Biochemist: Which surface of this MoaD/ThiS family protein from an Aerophobetes bacterium does the antibody Fv cover?

Target: MKVKVQLRLLKVNDDVEIELKESSTIRHLLEKLVSIYGDDLKKLIYSTRQRFGVMAIVNGERSKLDQKLKHKDELLLILPVVGG

Starting Fv: VH: QVHLQQSGAELMKPGASVKISCKATGYTFTDGILEWVKQRPGHGLEWLGEILPQIGFSHYNEKFKGKATFTTDTSSNTAYMQLSSLTSEDSAVYYCSRFDGSAGMYYWGQGTSVTVSS VL: DIVMTQATPSIPVTPGESVSISCRSNKSLEDYPFYSDLYWFLQRPGQSPRLLIFRVSDRGSGVPDRFSGSGSGTAFTLRISRVEAADVGIYFCLQTDPVQATFGAGTKLELK

Predicted complex (target, then binder):
Amino acid sequence: MKVKVQLRLLKVNDDVEIELKESSTIRHLLEKLVSIYGDDLKKLIYSTRQRFGVMAIVNGERSKLDQKLKHKDELLLILPVVGG
Amino acid sequence: QVHLQQSGAELMKPGASVKISCKATGYTFTDGILEWVKQRPGHGLEWLGEILPQIGFSHYNEKFKGKATFTTDTSSNTAYMQLSSLTSEDSAVYYCSRFDGSAGMYYWGQGTSVTVSS
Amino acid sequence: DIVMTQATPSIPVTPGESVSISCRSNKSLEDYPFYSDLYWFLQRPGQSPRLLIFRVSDRGSGVPDRFSGSGSGTAFTLRISRVEAADVGIYFCLQTDPVQATFGAGTKLELK
């Protein structure tokens, strides 16, 4: 299946289409994106102690890591910048 | 200094709508999430939802979908919450809030009292 | 989905005592990277909440070190050493996850 991803992160700002195995979750998508964009994305995603890490919005709704994706889902990955 | 300044108390009739404001100063308004919280005596604190002004994205607590609507005006650094079809259950103090983990601060507005009476 | 329970609605204290306030979730808060987080607040009458603890154990800016947070999984504790008269008020926890935030009902700390 294919999903469209808008990346609006500090060093990673791109629009991509990603091919995934059927029944993939947002976690699987994030792992694939890290393989493409490397450490810049990995450091933003894998913080276990920050509330306002990467926000995932799927078809206009905020989502959890275990949410399953569907063909032609549209995702926005965004970092809400903290402080001025 | 980060500051969240809310509009004044509102006395409303059942069935009306009210819009309260939260003016943000001391940080870049489009940076990060701003939240809305309801507090009634005896019912504790309830999270109503959040808005990300950067993209105009709002996410609501399911319980309050259709009751509360969030908007922003980025030119005035102001967030708004509208409550529709007011009932006595909407009588509460409403807060806007924002967490800044790098500063170790959770900023809260002073609260806006909404009273719905017959 | 997540429910935060503060089983003790009120704790009477004498200044100088130490006290612990508990908060429990019905589900583990140890998820990643879109994680749940845990905060503690104090609210005095007529005031906005004040942050004490974030990320389970990190003190907020300007919060005295006699306040400490601990816990993991489903069980979390706020400890207050050497309670002062100014510490009276309602203490509540907040959990946040990617889709919702949930407050505990609060625990009132009051002087004997």

Structural biologist: Hydrophobic Phe52, Met55, Ile78 and Pro80, plus basic Arg27, Arg49, Arg51 and Arg62. Unprefixed residues are the target's; H: and L: mark the antibody's heavy and light chains, each numbered sequentially. All structures and outcomes here are predictions, not measurements.

Biochemist: The first trial pairs L:Tyr35→Ala with L:Asp37→Glu. The tyrosine contacts Thr48, Arg49 and Gln50's backbone; the aspartate grazes Arg49 and Arg51. Is binding expected to hold, rise or fall?

Structural biologist: Likely to rise, so this becomes the reference. L:Ala35 only brushes Gln50, while L:Glu37 rests against Arg49, perhaps through its longer reach. Neither mutation earns credit alone.

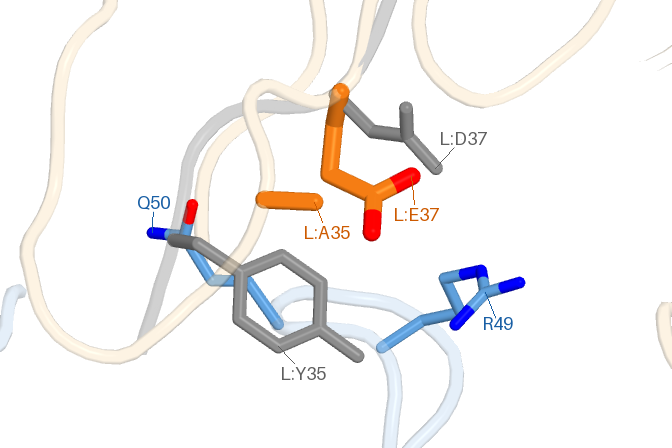
L:Tyr35→Ala and L:Asp37→Glu overlaid near Arg49 and Gln50, with old side chains gray, new ones orange and target residues blue. In every panel, a dashed line is a polar contact in that particular model; the description keeps to bonds found in a majority of the models.

Biochemist: H:Phe57 lies against Met55, Ile57 and Arg62; L:Asp31 binds Arg27 and Gln50. Is binding lower or higher after H:Phe57→Tyr and L:Asp31→Glu?

Structural biologist: Predicted much lower, with no reliable pose. The hydroxyl may suit that hydrophobic patch poorly, or the longer acid may misalign a salt bridge.

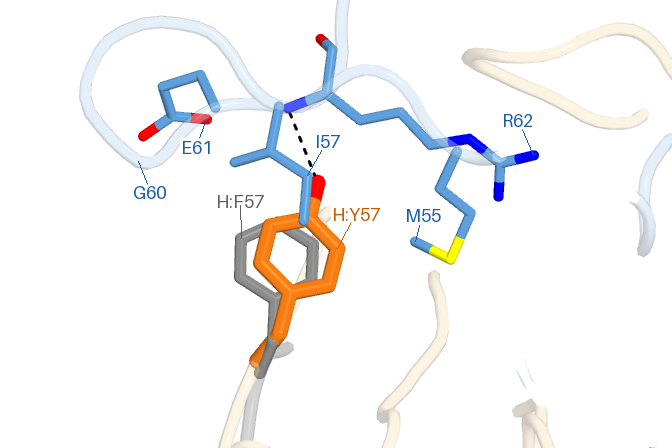
H:Phe57→Tyr with Met55, Ile57, Gly60, Glu61 and Arg62.

Biochemist: H:Glu50 forms salt bridges with Arg51 and Arg62, and L:Asp97 with Lys64. Do H:Glu50→Asp and L:Asp97→Asn improve or worsen binding?

Structural biologist: They worsen predicted binding greatly, leaving the complex uncertain. Shortening one acid and neutralizing the other plausibly undermines those bridges.

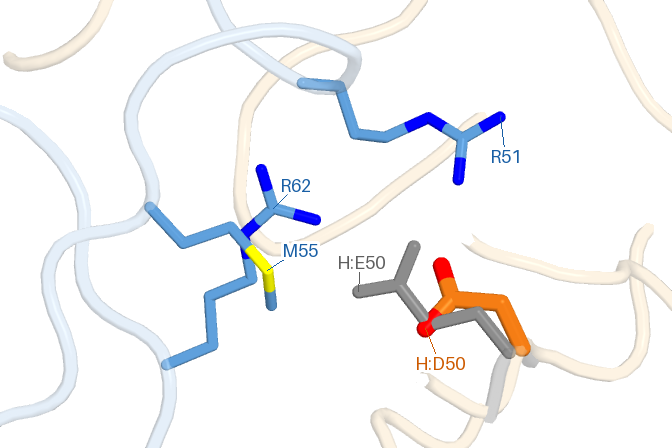
H:Glu50→Asp superposed on the reference pose, with Arg51, Met55 and Arg62.

Biochemist: L:Tyr39 touches Phe52. Would L:Tyr39→Trp bind any differently from the reference?

Structural biologist: Yes, more strongly in the model, so it carries forward. The larger ring probably covers Phe52 better. Elsewhere, L:Glu37 gains a hydrogen bond to Arg51's backbone, and H:Lys65 pairs with Glu61.

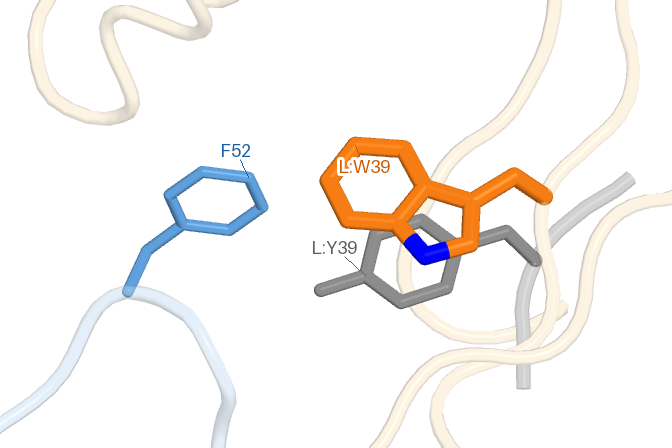
L:Tyr39→Trp beside Phe52.

Biochemist: H:Ser102 has no lasting target contact. Which way does H:Ser102→Ile shift affinity?

Structural biologist: Downward, by prediction. Isoleucine finds no partner either, and contacts elsewhere both come and go, leaving the cause unclear.

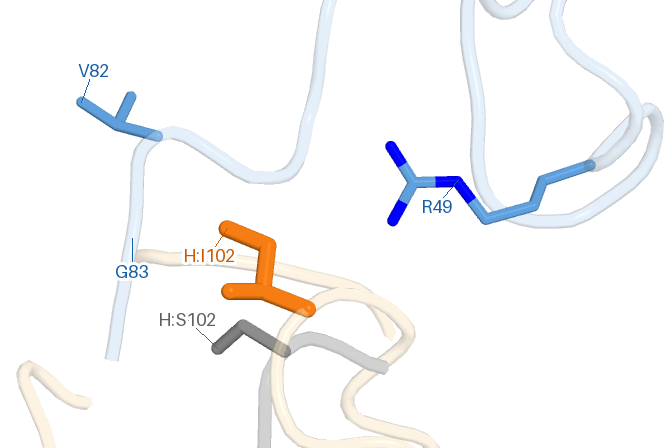
H:Ser102→Ile with Arg49, Val82 and Gly83.

Biochemist: L:Tyr32 contacts Arg27, Leu65 and Asp66; L:Glu37 meets Gln50 and Arg51; L:Trp39 meets Phe52. Is the target held less tightly after L:Tyr32→Asp, L:Glu37→Asp and L:Trp39→Tyr?

Structural biologist: Yes, far less tightly, the model suggests. Both aspartates merely skim the target, and L:Tyr39 lets go of Phe52. Smaller side chains apparently surrender too much contact.

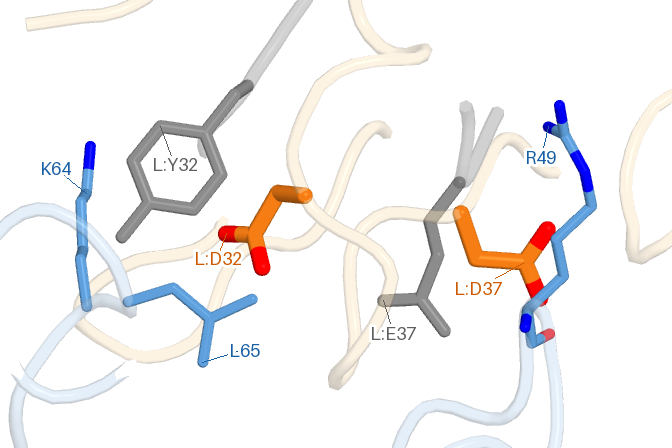
L:Tyr32→Asp and L:Glu37→Asp overlaid, with Arg49, Lys64 and Leu65.

Biochemist: H:Gly32 makes a backbone hydrogen bond with Val81, and H:Leu52 touches Pro80. Should H:Gly32→Arg with H:Leu52→Phe keep, gain or lose binding?

Structural biologist: Likely to lose a great deal. The arginine bonds to Val81 and reaches Val82, and the phenylalanine spans Met55, Ile78 and Pro80, though H:Ile55 leaves Ile78. Crowding is possible, but these contacts don't explain the drop.

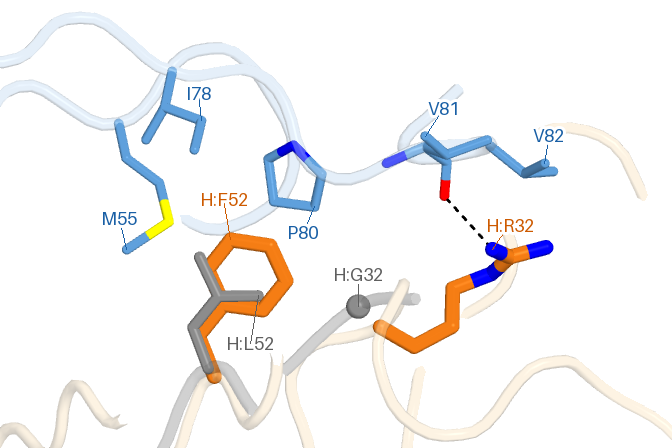
H:Leu52→Phe and H:Gly32→Arg with Met55, Ile78, Pro80, Val81 and Val82.

Biochemist: H:Glu35 touches Phe52; L:Tyr32 still meets Arg27, Leu65 and Asp66; L:Pro98 touches Arg49 and bonds through its backbone to Arg62. Is binding higher or lower with H:Glu35→Tyr, L:Tyr32→Arg and L:Pro98→Val?

Structural biologist: Computed to be far lower, without a convincing arrangement. Removing an acid and adding arginine may disagree with this basic surface, and losing proline may loosen the light chain's CDR3.

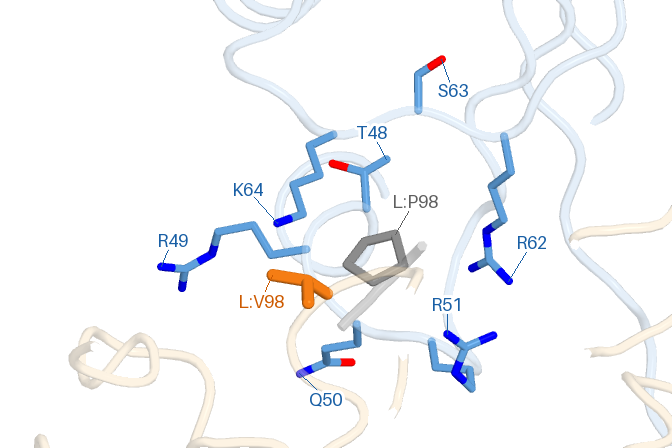
L:Pro98→Val superposed on the reference pose, with Thr48 through Arg51 and Arg62 through Lys64.

Biochemist: H:Asp100 grazes Val82, and H:Tyr106 grazes Phe52. Do H:Asp100→Trp and H:Tyr106→Phe help or harm binding?

Structural biologist: They harm it severely in the prediction, and no dependable pose emerges. Tryptophan's bulk is the likelier cause, though it isn't tested alone.

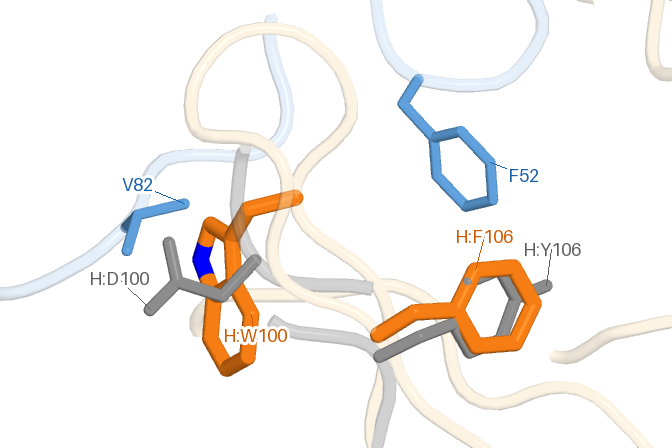
H:Asp100→Trp and H:Tyr106→Phe superposed on the reference pose, with Phe52 and Val82.

Biochemist: H:Arg98 just reaches Val82. Would H:Arg98→Asn alter binding?

Structural biologist: Yes, it is predicted to be much weaker. Asparagine makes no steady contact. Losing so faint a touch hardly explains that; a short polar group may support the heavy chain's CDR3 poorly.

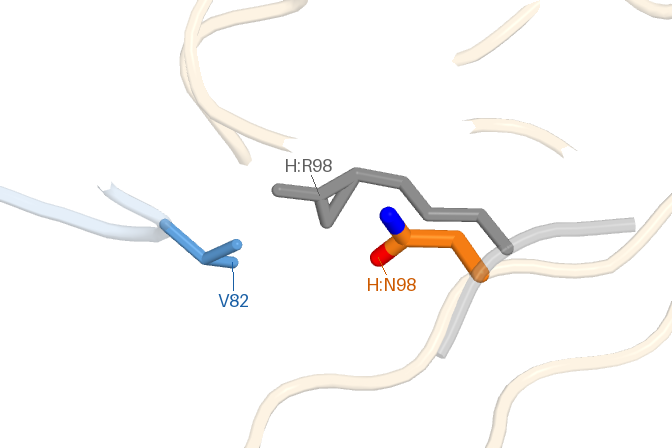
H:Arg98→Asn with Val82.

Biochemist: H:Ile33 contacts Met55, while H:Arg98 and H:Tyr106 skim Val82 and Phe52. Which way do H:Ile33→Leu, H:Arg98→Val and H:Tyr106→Phe move affinity?

Structural biologist: Upward, by prediction, giving a new reference. H:Leu33 covers Met55 and Pro80, H:Val98 settles against Val82, and H:Phe106 against Phe52. Matching nonpolar surfaces probably helps, though the three share the credit.

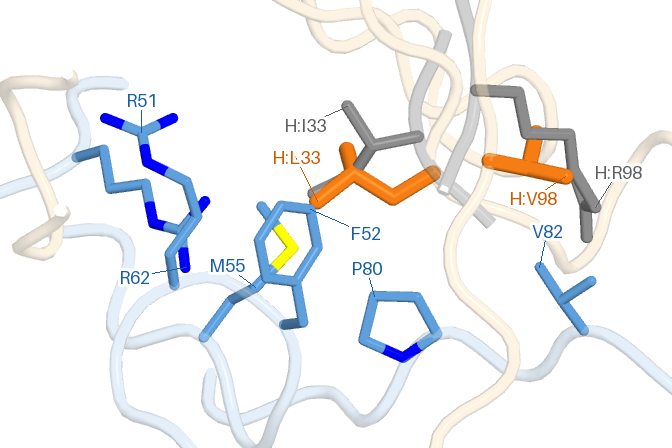
H:Ile33→Leu and H:Arg98→Val with Arg51, Phe52, Met55, Arg62, Pro80 and Val82.

Biochemist: H:Glu50 bridges Arg51 and Arg62, L:Arg55 has no stable contact, and L:Pro98 bonds to Arg62. Does the grip loosen after H:Glu50→Pro, L:Arg55→Leu and L:Pro98→Gln?

Structural biologist: Yes, drastically in the model, which cannot place the antibody with confidence. Proline cannot form those salt bridges and may distort the strand.

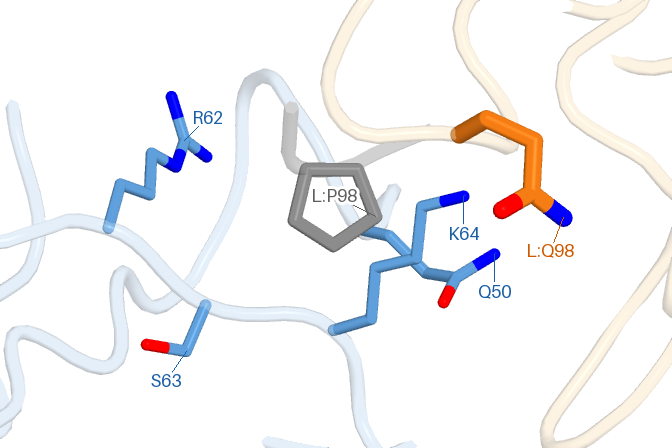
L:Pro98→Gln superposed on the reference pose, with Gln50, Arg62, Ser63 and Lys64.

Biochemist: H:Gln54 leans on Ile78, and L:Pro98 holds Arg62. Are H:Gln54→Tyr and L:Pro98→Tyr expected to keep, gain or lose binding?

Structural biologist: Likely to lose heavily. H:Tyr54 retains Ile78, but L:Tyr98 trades Arg62 for Arg51 and Lys64. L:Asp97 and L:Gln100 lose their backbone bonds to Arg51, suggesting a rearranged loop.

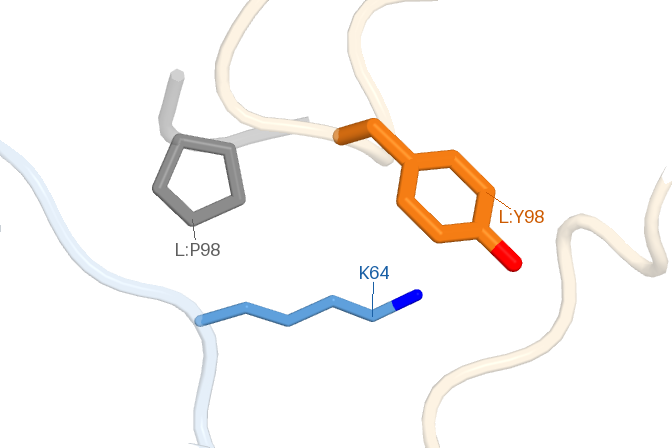
L:Pro98→Tyr overlaid near Lys64.

Biochemist: H:Phe99 touches Phe52, framework L:Phe54 has no regular partner, and L:Pro98 bonds to Arg62. Is binding lower or higher after H:Phe99→Tyr, L:Phe54→Ile and L:Pro98→Thr?

Structural biologist: Predicted far lower. H:Tyr99 keeps Phe52, L:Ile54 stays unengaged, and L:Thr98 loses contact. The same Arg51 bonds vanish, again suggesting that proline shapes this loop.

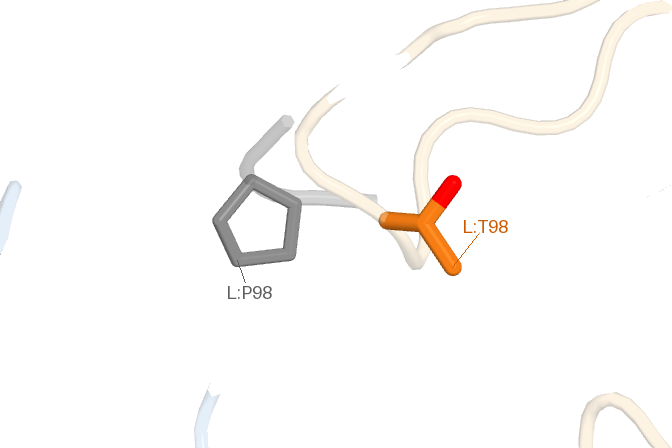
L:Pro98→Thr overlaid, with no target residue near enough to draw.

Biochemist: L:Asp31 pairs with Arg27, while L:Arg55 lacks a partner. Do L:Asp31→Ser and L:Arg55→Gln improve or worsen binding?

Structural biologist: They worsen predicted binding. Serine only brushes Arg27 and Leu65. L:Gln55 meets Arg49, but apparently cannot offset the lost salt bridge.

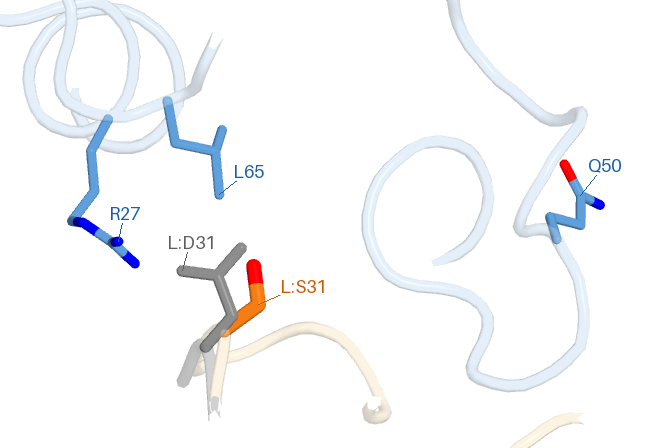
L:Asp31→Ser with Arg27, Gln50 and Leu65.

Biochemist: Which design comes out best overall?

Structural biologist: The one carrying L:Tyr35→Ala, L:Asp37→Glu, L:Tyr39→Trp, H:Ile33→Leu, H:Arg98→Val and H:Tyr106→Phe. It is predicted to bind far better than the starting Fv, with a confidently modelled interface.

Final Fv: VH: QVHLQQSGAELMKPGASVKISCKATGYTFTDGLLEWVKQRPGHGLEWLGEILPQIGFSHYNEKFKGKATFTTDTSSNTAYMQLSSLTSEDSAVYYCSVFDGSAGMFYWGQGTSVTVSS VL: DIVMTQATPSIPVTPGESVSISCRSNKSLEDYPFASELWWFLQRPGQSPRLLIFRVSDRGSGVPDRFSGSGSGTAFTLRISRVEAADVGIYFCLQTDPVQATFGAGTKLELK

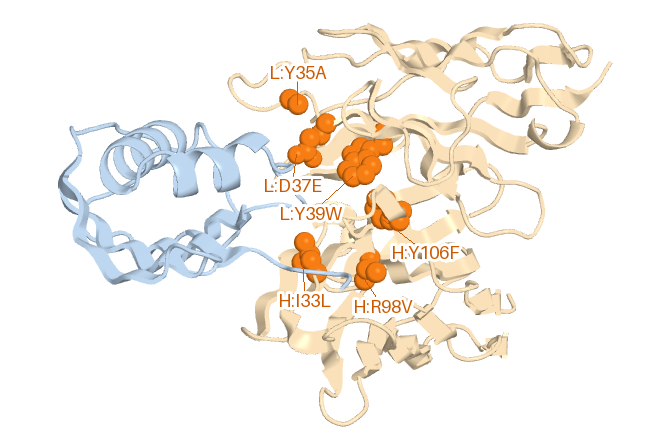
The final complex, target pale blue and antibody pale orange, with side chains that differ from the start as orange spheres.

Biochemist: So what does this target want from a binder?

Structural biologist: The predictions favor aromatic rings around Phe52, from L:Trp39, H:Phe99 and H:Phe106. They favor nonpolar cover over Met55, Ile57, Ile78, Pro80 and Val82, from H:Leu33, H:Leu52, H:Ile55, H:Phe57 and H:Val98. The arginines are best met by acids of suitable reach: H:Glu50 for Arg51 and Arg62, and L:Asp31 for Arg27. L:Pro98 seems worth keeping, since every variant replacing it fares much worse, though always alongside other mutations.

The predictions argue against resizing or neutralizing those acids, adding bulk at H:Gly32, H:Leu52 or H:Asp100, and placing asparagine at H:98 or isoleucine at H:102. Only those last two warnings rest on single mutations.